Student: The target is an XRE family transcriptional regulator from Actinomycetes.

Target sequence: MTDRSTPDAPGDDAPGDDADALADVALGARIREYRMMRRLSLRALGEAAQASPGFLSQLERGQANASIGMLRRIGAALGVTVADLFDQNGTPGPRVVRRADRPMLHTEPGSRKFLISQRPLGHLEVYAGEFEPGASTGDDAYTHGDSQEILLVLSGIMRVELAGRAHVLETGDSIEYRSSTPHRVVNDHHAPAEVLWIISPPTPD

Starting minibinder: HRRRRVSSKDLIAYLKRLLRKAEKHKGGPLTSEVRMLLRLVKQNNDDDDEDNEELLEIVANFERRLRRYIRRRRRR

Backbone model:
Amino acid sequence: MTDRSTPDAPGDDAPGDDADALADVALGARIREYRMMRRLSLRALGEAAQASPGFLSQLERGQANASIGMLRRIGAALGVTVADLFDQNGTPGPRVVRRADRPMLHTEPGSRKFLISQRPLGHLEVYAGEFEPGASTGDDAYTHGDSQEILLVLSGIMRVELAGRAHVLETGDSIEYRSSTPHRVVNDHHAPAEVLWIISPPTPD
Amino acid sequence: HRRRRVSSKDLIAYLKRLLRKAEKHKGGPLTSEVRMLLRLVKQNNDDDDEDNEELLEIVANFERRLRRYIRRRRRR
Repeated sequence: MTDRSTPDAPGDDAPGDDADALADVALGARIREYRMMRRLSLRALGEAAQASPGFLSQLERGQANASIGMLRRIGAALGVTVADLFDQNGTPGPRVVRRADRPMLHTEPGSRKFLISQRPLGHLEVYAGEFEPGASTGDDAYTHGDSQEILLVLSGIMRVELAGRAHVLETGDSIEYRSSTPHRVVNDHHAPAEVLWIISPPTPD
Repeated sequence: HRRRRVSSKDLIAYLKRLLRKAEKHKGGPLTSEVRMLLRLVKQNNDDDDEDNEELLEIVANFERRLRRYIRRRRRR
């Protein structure tokens, strides 16, 4: 007989401190959403994340706590980061994401990058970028996977460097390239600029 | 690289400041979230810089949302 079967009495699912449980429920719902999108059973996720299906079921309902290490294993099994699990804009179903609520990504000084598409990603990965004068995606051109990528200038003027060749885009202009082509984006003009990146399929990472 | 190391102690101090702000402005769901983040950082006893860097990204996004919430309340 194992002593692990009933740590608490029946009915310990009674409502407790609902305000303190809100974040746990949101995290659990996020994990469940990713699992369903990947078409994984609780058992399959448990095998990949070294966790029991029972624990995962409770975690998904906000009834259990996971360490950061457990969340990392779950994220790896789902193909997402721990940060993706905490993205509160990713609740299931259509919803408006307000401009000020966009998840922000770390990037170079003078630039900001925001996730527009909702995780878990389907066929599209969409980012908004804001560039102060002189700001860029970095000193060196970069690549990411091999996706179809479009950059659209929403406001201002941007220089797009593709395999070392410069293209100047004004407001409303767009350019399409493969994400495997070395690319760099810079605002070398005096006014702020905004851009949109549209990428399909999403970059594996 | 050895620079830009973020310790769990620093994250806890930062999160405690954010918790006080969330409580001051009665930010219910935001208060719940920062309490969860504090729990996660306190459970992370390793000095793994990669774990703390990932948590810092989450905390930075949380702070931005908290600042926006506070701004909206001041305009009311």

All structures and binding outcomes here are computed predictions, not measurements.

The first variant changes the binder's Asn61 to Ile, Arg64 to Leu and Arg68 to Tyr, all on helix 3 with no steady target contact. Good idea or bad idea for binding?

Tutor: Bad idea; predicted binding drops, and the binder cannot be placed reliably. Lost contacts don't explain it, though three new hydrophobic side chains may suit this polar helix poorly. The starting design remains our reference, the best so far, on which variants are built.

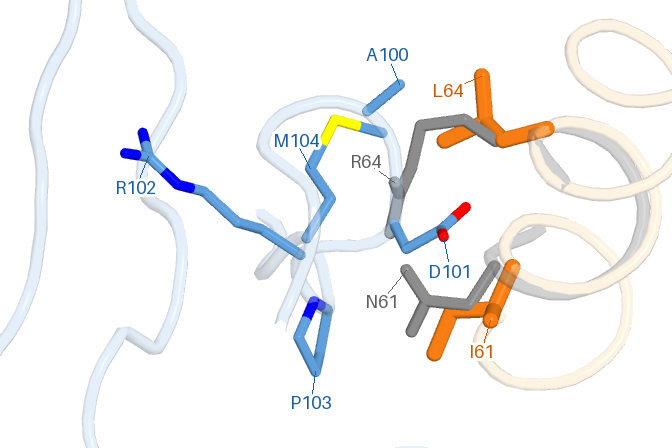
Asn61 to Ile and Arg64 to Leu, overlaid on the reference pose near target Asp101, Arg102 and Met104, with old side chains gray, new ones orange and target residues blue. Here and below, any dashes link polar atoms that lie close in one sampled model; the text follows the consensus of the predictions, so the two can differ.

Student: Pro29 on the binder's helix 2 rests against target Leu22, while Arg73 on helix 3 has no lasting contact. Does Pro29 to Lys with Arg73 to Gln hurt binding?

Tutor: No, predicted binding is essentially unchanged, and the reference stays. Lys29 only grazes target Leu22, suggesting that close packing there matters little.

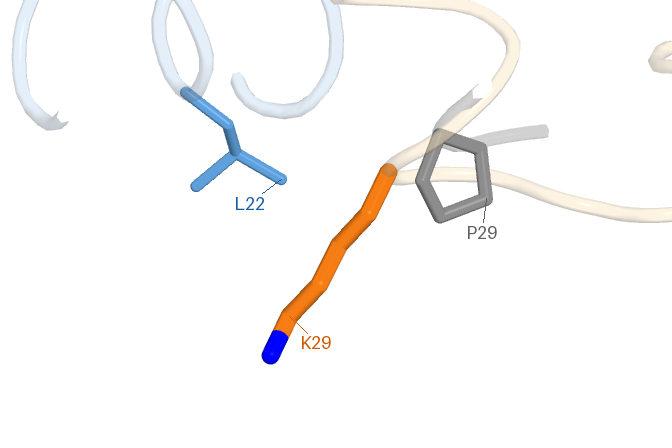
Pro29 to Lys beside target Leu22.

Student: On helix 2, Met36 packs against target Ala23 and Phe86, and Leu40 against target Ser67, Leu71 and Phe86. Arg39 forms a salt bridge with target Asp24 and a hydrogen bond with target Asn65. Would Met36 to Tyr, Arg39 to His and Leu40 to Phe disrupt binding?

Tutor: Yes, modelled binding is severely disrupted, leaving no trustworthy pose. The aromatic rings may crowd the hydrophobic patch, and histidine, shorter and mostly neutral, is a poor substitute in a salt bridge. Any of the three could be responsible.

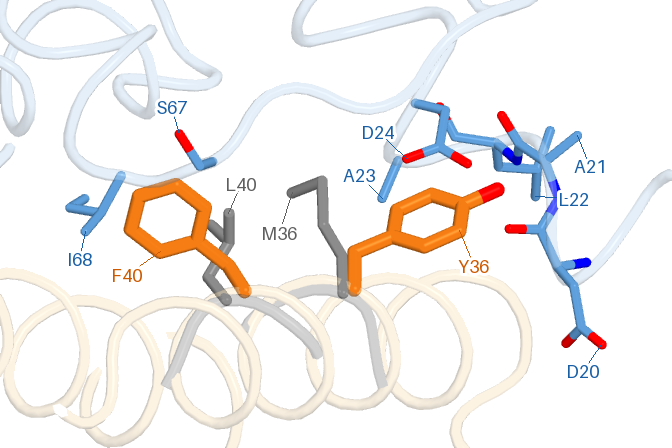
Leu40 to Phe and Met36 to Tyr, overlaid on the reference pose near target Ala23, Ser67 and Ile68.

Student: Ile58 on helix 3 sits against target Val82, Ala83 and Phe86, sharing that ring with the binder's Met36. Met36 to Leu with Ile58 to Val: good idea or bad?

Tutor: Good idea, predicted affinity rises, and this becomes the reference. Both residues keep their partners while the binder shifts position. Compact aliphatic side chains may fit better around target Phe86, though neither mutation can be credited alone.

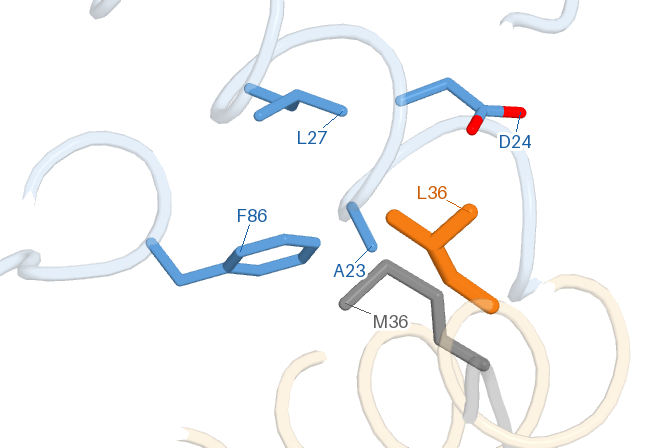
Met36 to Leu among target Ala23, Leu27 and Phe86.

Student: Ser32 on helix 2 hydrogen-bonds to the backbone of target Ala19, Asp20 and Ala23. Arg4, in a binder loop, has no steady partner. Does Arg4 to Val with Ser32 to Trp hurt binding?

Tutor: Yes, it hurts predicted binding badly. Val4 stays unengaged, and Trp32 lies against target Ala19, Leu22 and Ala23 without those hydrogen bonds. Bulk probably cannot replace a small hydroxyl fitted against backbone.

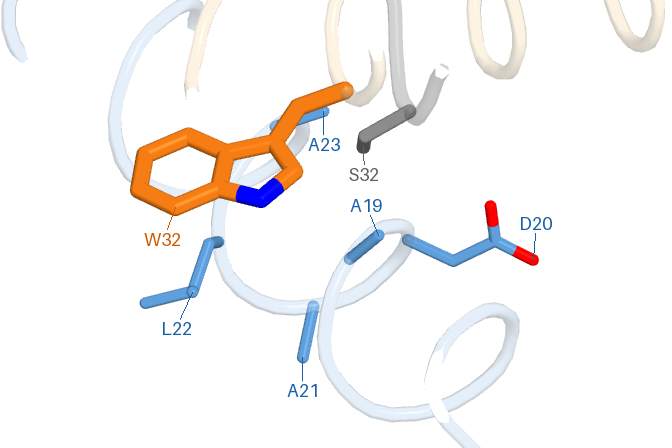
Ser32 to Trp beside target Ala19, Leu22 and Ala23.

Student: On helix 3, Asp51 touches target Ile68 and forms a salt bridge with target Arg72, while Glu57 meets target Ala83. Would Asp51 to Tyr and Glu57 to Arg, plus Ser32 to Ala at the backbone site, disrupt binding?

Tutor: Yes, computed binding falls sharply. Ala32 merely contacts target Ala19, Tyr51 lies across target Ile68, Gly69 and Arg72, and Arg57 has no steady partner. Losing both the hydrogen bonds and the charge pair is a likely cause.

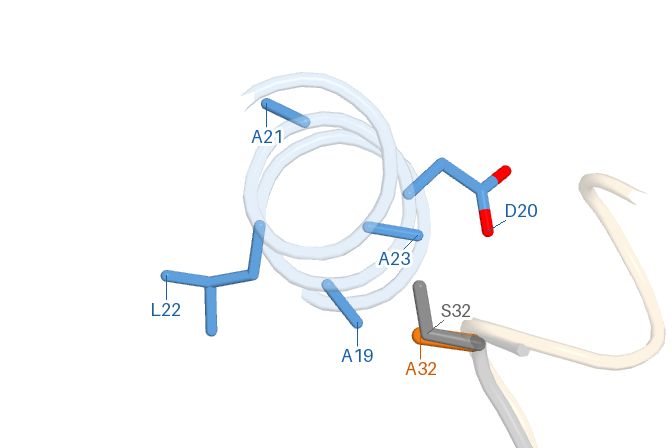
Ser32 to Ala beside target Ala19, Asp20 and Ala23.

Student: In the reference, Arg39 pairs with target Asp20 and Asp24 and bonds to target Asn65. Thr31, also on helix 2, has no regular contact. Thr31 to Trp with Arg39 to Lys: good idea or bad?

Tutor: Bad idea; predicted binding drops steeply. Lys39 keeps target Asp24 and Asn65 but loses Asp20, and Trp31 meets target Ala19. Arginine's broad charged group may span the site better, or the tryptophan may interfere.

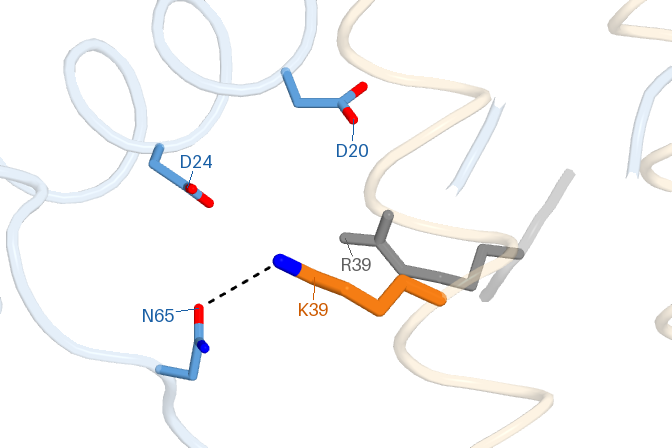
Arg39 to Lys with target Asp20, Asp24 and Asn65.

Student: Ser32 bonds to target backbone, Leu36 covers target Ala23 and Phe86, and Asp51 pairs with target Arg72. Do Ser32 to Asn, Leu36 to Phe and Asp51 to Glu hurt binding?

Tutor: Yes, the prediction is far worse, with no dependable placement. Each side chain grows, so crowding is plausible, but there are no reliable contacts to confirm it.

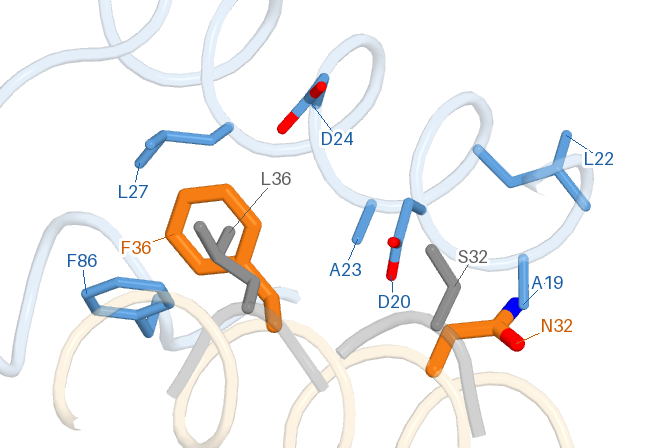
Leu36 to Phe and Ser32 to Asn, overlaid on the reference pose near target Asp20, Ala23 and Phe86.

Student: Glu33 on helix 2 only brushes target Ala23, Phe86 and Gln88. Would Glu33 to Gly, with Arg4 to Val in the unengaged loop, disrupt binding?

Tutor: Yes, modelled binding is heavily disrupted. Gly33 skims only target Ala23, the binder moves, and Ser32 loses its bond to that alanine, although binder Asp48 gains a salt bridge with target Arg72. Glycine may loosen the helix that positions Ser32.

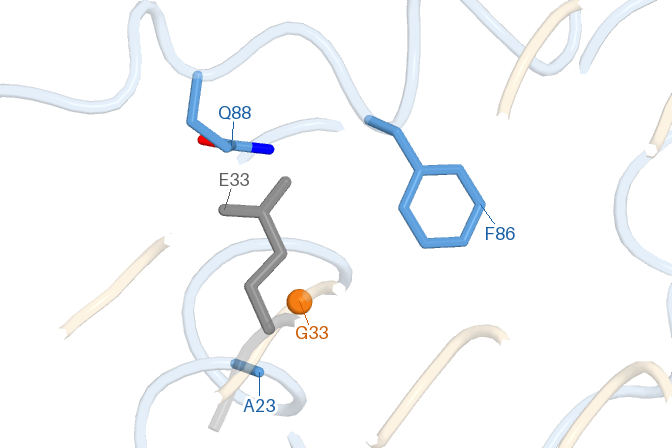
Glu33 to Gly near target Ala23, Phe86 and Gln88.

Student: Take Ser32 to Thr at the backbone site, Glu33 to Met at its lightly touching neighbor, and Asp51 to Asn opposite target Arg72. Good idea or bad?

Tutor: Bad idea; expected binding is much weaker. In a shifted pose, Met33 packs against target Phe86 and Gln88, but Thr32 meets target Leu22 and Ala23 without the backbone bonds. Asn51 trades the salt bridge for a hydrogen bond. Extra packing apparently cannot repay those polar losses.

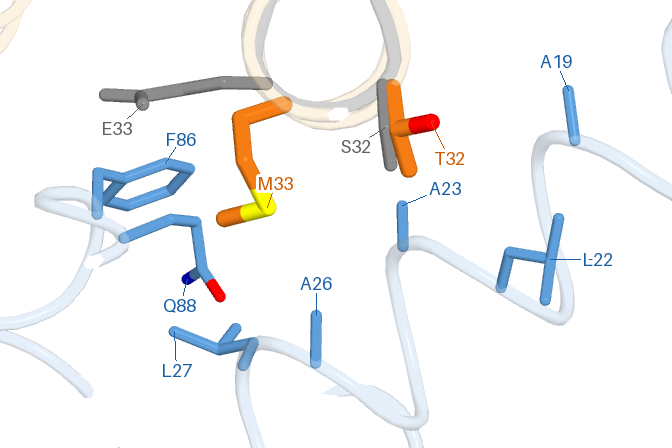
Ser32 to Thr and Glu33 to Met near target Ala23, Phe86 and Gln88, with the old binder overlaid on the new pose.

Student: Tyr14 on helix 1 has no steady contact, Pro29 now just grazes target Leu22, and Glu54 on helix 3 leans on target Arg72 and Val82. Do Tyr14 to Trp, Pro29 to Glu and Glu54 to Asp hurt binding?

Tutor: No, predicted binding is about the same, so the reference stands. Asp54 keeps target Val82 and forms a salt bridge with target Arg72, while the other two gain nothing. Another acid may add little where Asp51 already pairs with that arginine.

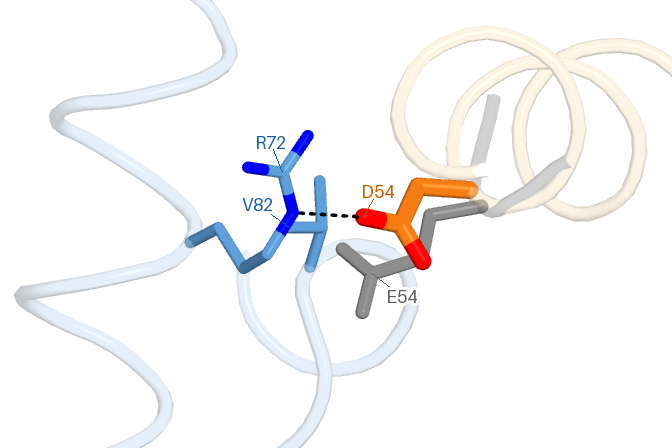
Glu54 to Asp near target Arg72 and Val82, with the old binder overlaid on the new pose.

Student: Would Glu33 to Ala, at that glancing contact, and Asp51 to Glu, at the salt bridge with target Arg72, disrupt binding?

Tutor: Yes, computed binding suffers greatly. Ala33 keeps its faint contacts, and Glu51 touches target Ile68 and Arg72 without the salt bridge. The binder shifts, and Ser32 loses its bonds to target Asp20 and Ala23. Keeping the charge at 51 seems insufficient, though position 33 may share the blame.

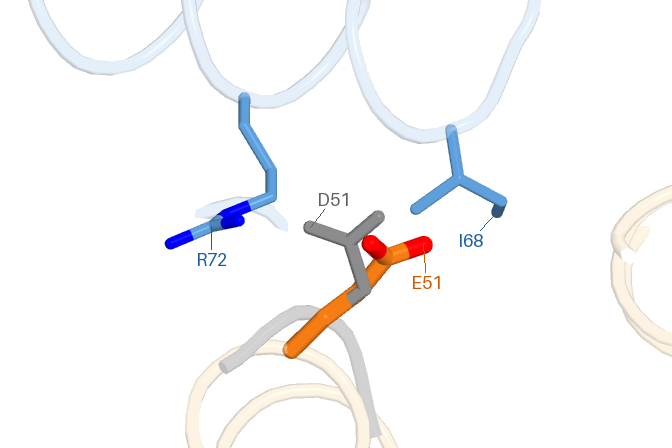
Asp51 to Glu near target Ile68 and Arg72, with the old binder overlaid on the new pose.

Student: Arg65 on helix 3 hydrogen-bonds to target Gln88, Glu57 meets target Ala83, and Ser32 holds the target backbone. Ser32 to Val, Glu57 to Asp and Arg65 to Gly: good idea or bad?

Tutor: Bad idea; predicted binding plunges, and no convincing complex emerges. Valine lacks serine's hydroxyl and glycine may weaken helix 3, but their effects cannot be separated.

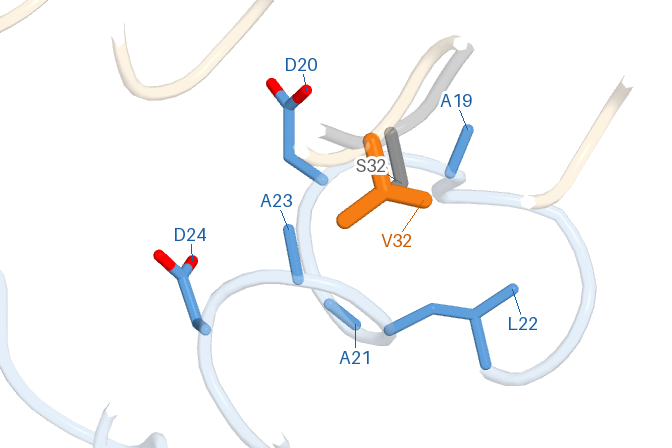
Ser32 to Val, overlaid on the reference pose near target Ala19, Asp20 and Ala23.

Student: Gln43 on helix 2 skims target Ala66 and Ser67, Leu55 on helix 3 contacts target Ile68, and Arg4 is unengaged. Do Arg4 to Asp, Gln43 to Gly and Leu55 to Ile hurt binding?

Tutor: No, modelled binding is essentially unchanged, and the reference stays. Asp4 and Gly43 make no steady contact, while Ile55 still meets target Ile68, probably doing the same hydrophobic job.

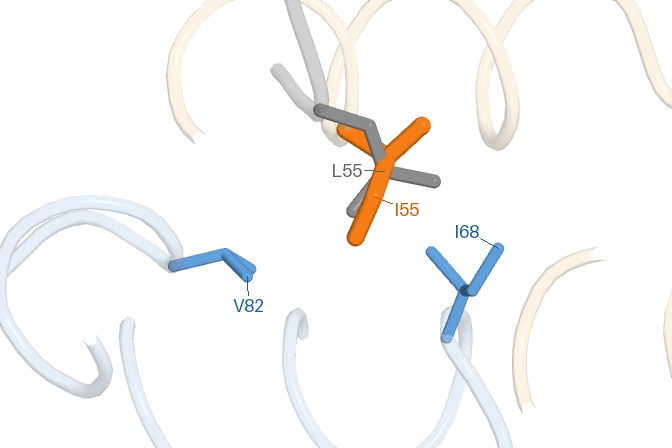
Leu55 to Ile near target Ile68 and Val82.

Student: Would Arg4 to Tyr in that loop, with Arg65 to Lys at the bond to target Gln88, disrupt binding?

Tutor: No, predicted binding looks undisturbed, and neither mutation is kept. The pose shifts, Tyr4 finds no partner, and Lys65 only brushes target Phe86. The bond to target Gln88 appears dispensable.

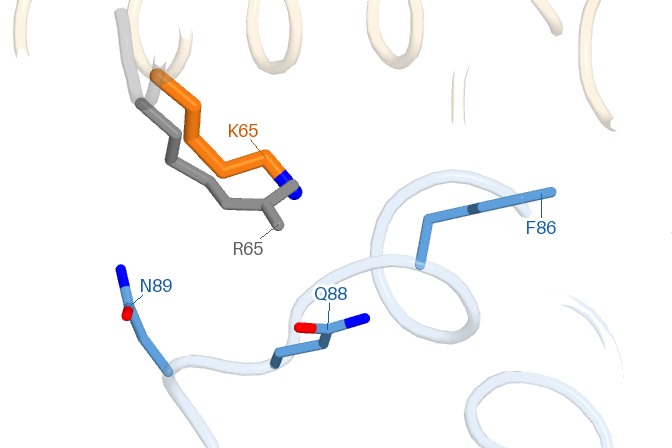
Arg65 to Lys near target Phe86, Gln88 and Asn89.

Student: Asp51 pairs with target Arg72, Leu55 touches target Ile68, and Glu57 touches target Ala83. Asp51 to Gly, Leu55 to Phe and Glu57 to Leu: good idea or bad?

Tutor: Bad idea; computed binding drops. Phe55 and Leu57 keep those partners, but Gly51 hardly reaches target Ile68 or Arg72. The missing salt bridge is a plausible cause.

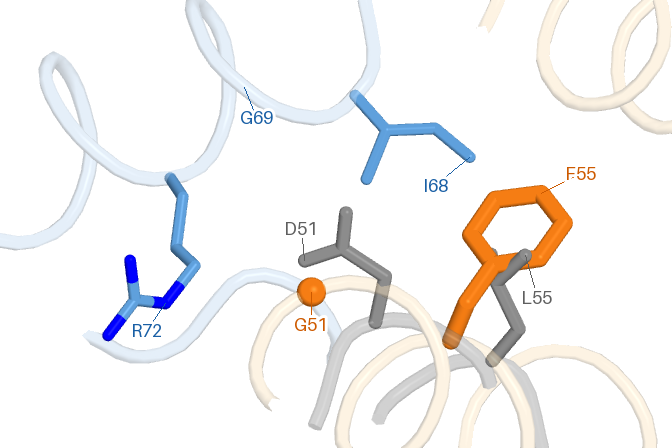
Asp51 to Gly and Leu55 to Phe near target Ile68, Gly69 and Arg72.

Student: Ala60 on helix 3 has no steady contact, Glu33 has only faint ones, and Asp51 has its salt bridge. Do Glu33 to Ser, Asp51 to Tyr and Ala60 to Glu hurt binding?

Tutor: Yes, predicted binding is far weaker. Ser33 stays marginal, Glu60 is unengaged, and Tyr51 covers target Ile68, Gly69 and Arg72 without pairing charges. Ser32 again loses its bonds to target Asp20 and Ala23 as the binder shifts, suggesting that position 33, 51 or both help set the pose.

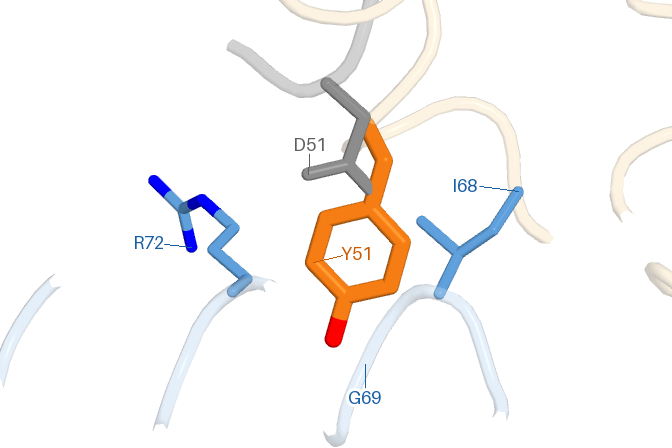
Asp51 to Tyr beside target Ile68, Gly69 and Arg72.

Student: On helix 2, Gly28 grazes target Ala19 and Leu22, and Pro29 grazes that same leucine. Glu54 leans on target Arg72 and Val82. Would Gly28 to Arg, Pro29 to Lys and Glu54 to Ser disrupt binding?

Tutor: No, they enhance predicted binding, and this becomes the reference. All three keep much the same contacts, so those don't explain the gain. Added positive charge might suit the target's acidic stretch around Asp20, though Pro29 to Lys also appears in an earlier variant that gains nothing.

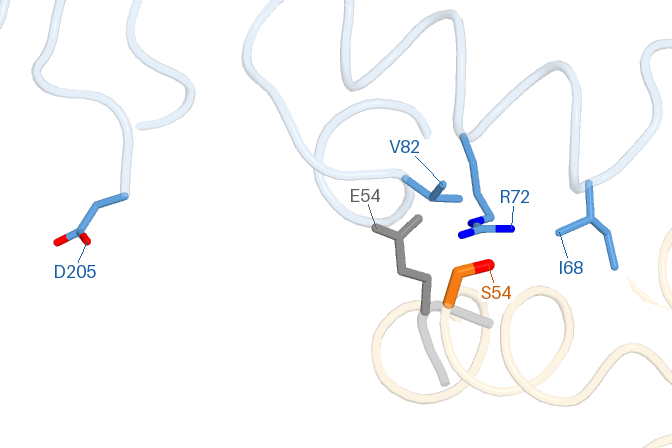
Glu54 to Ser near target Ile68, Arg72 and Val82.

Student: Which design is best overall?

Tutor: This last reference, which is predicted to bind far better than the start, with a confidently modelled interface. It carries Gly28 to Arg, Pro29 to Lys, Met36 to Leu, Glu54 to Ser and Ile58 to Val.

Final sequence: HRRRRVSSKDLIAYLKRLLRKAEKHKGRKLTSEVRLLLRLVKQNNDDDDEDNESLLEVVANFERRLRRYIRRRRRR

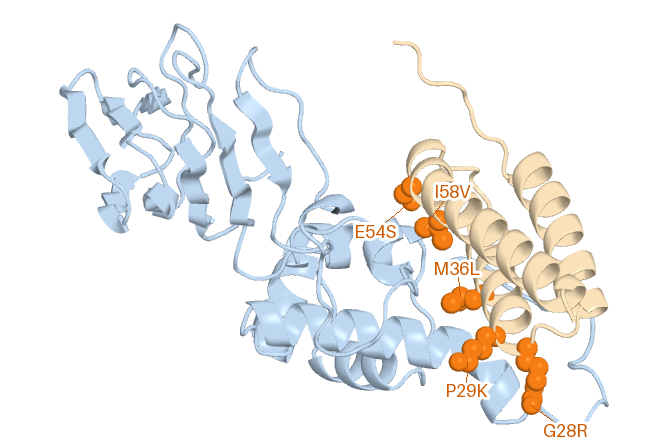
The final complex, with the target pale blue, the binder pale orange and side chains that differ from the start as orange spheres.

Student: So what does this target want from a binder?

Tutor: Every variant combines mutations, so lessons about single positions are inferences. The predictions favor an aliphatic cluster of binder Leu36, Leu37, Leu40 and Val58 around target Phe86, with Leu or Ile at 55 against target Ile68.

Around it they favor precise polar contacts: Ser32 bonding to target backbone near Asp20 and Ala23, Arg35 pairing with target Asp20, Arg39 with target Asp24 and Asn65, and Asp51, joined by Glu50, with target Arg72. Binder positions 4, 29 and 54 allow more variety.

They argue against aromatic rings at 36 and 40, and against replacing Ser32, Arg39 or Asp51, even with close relatives. They also favor keeping Glu33: it hardly touches the target, yet every variant that changes it is predicted to bind far worse.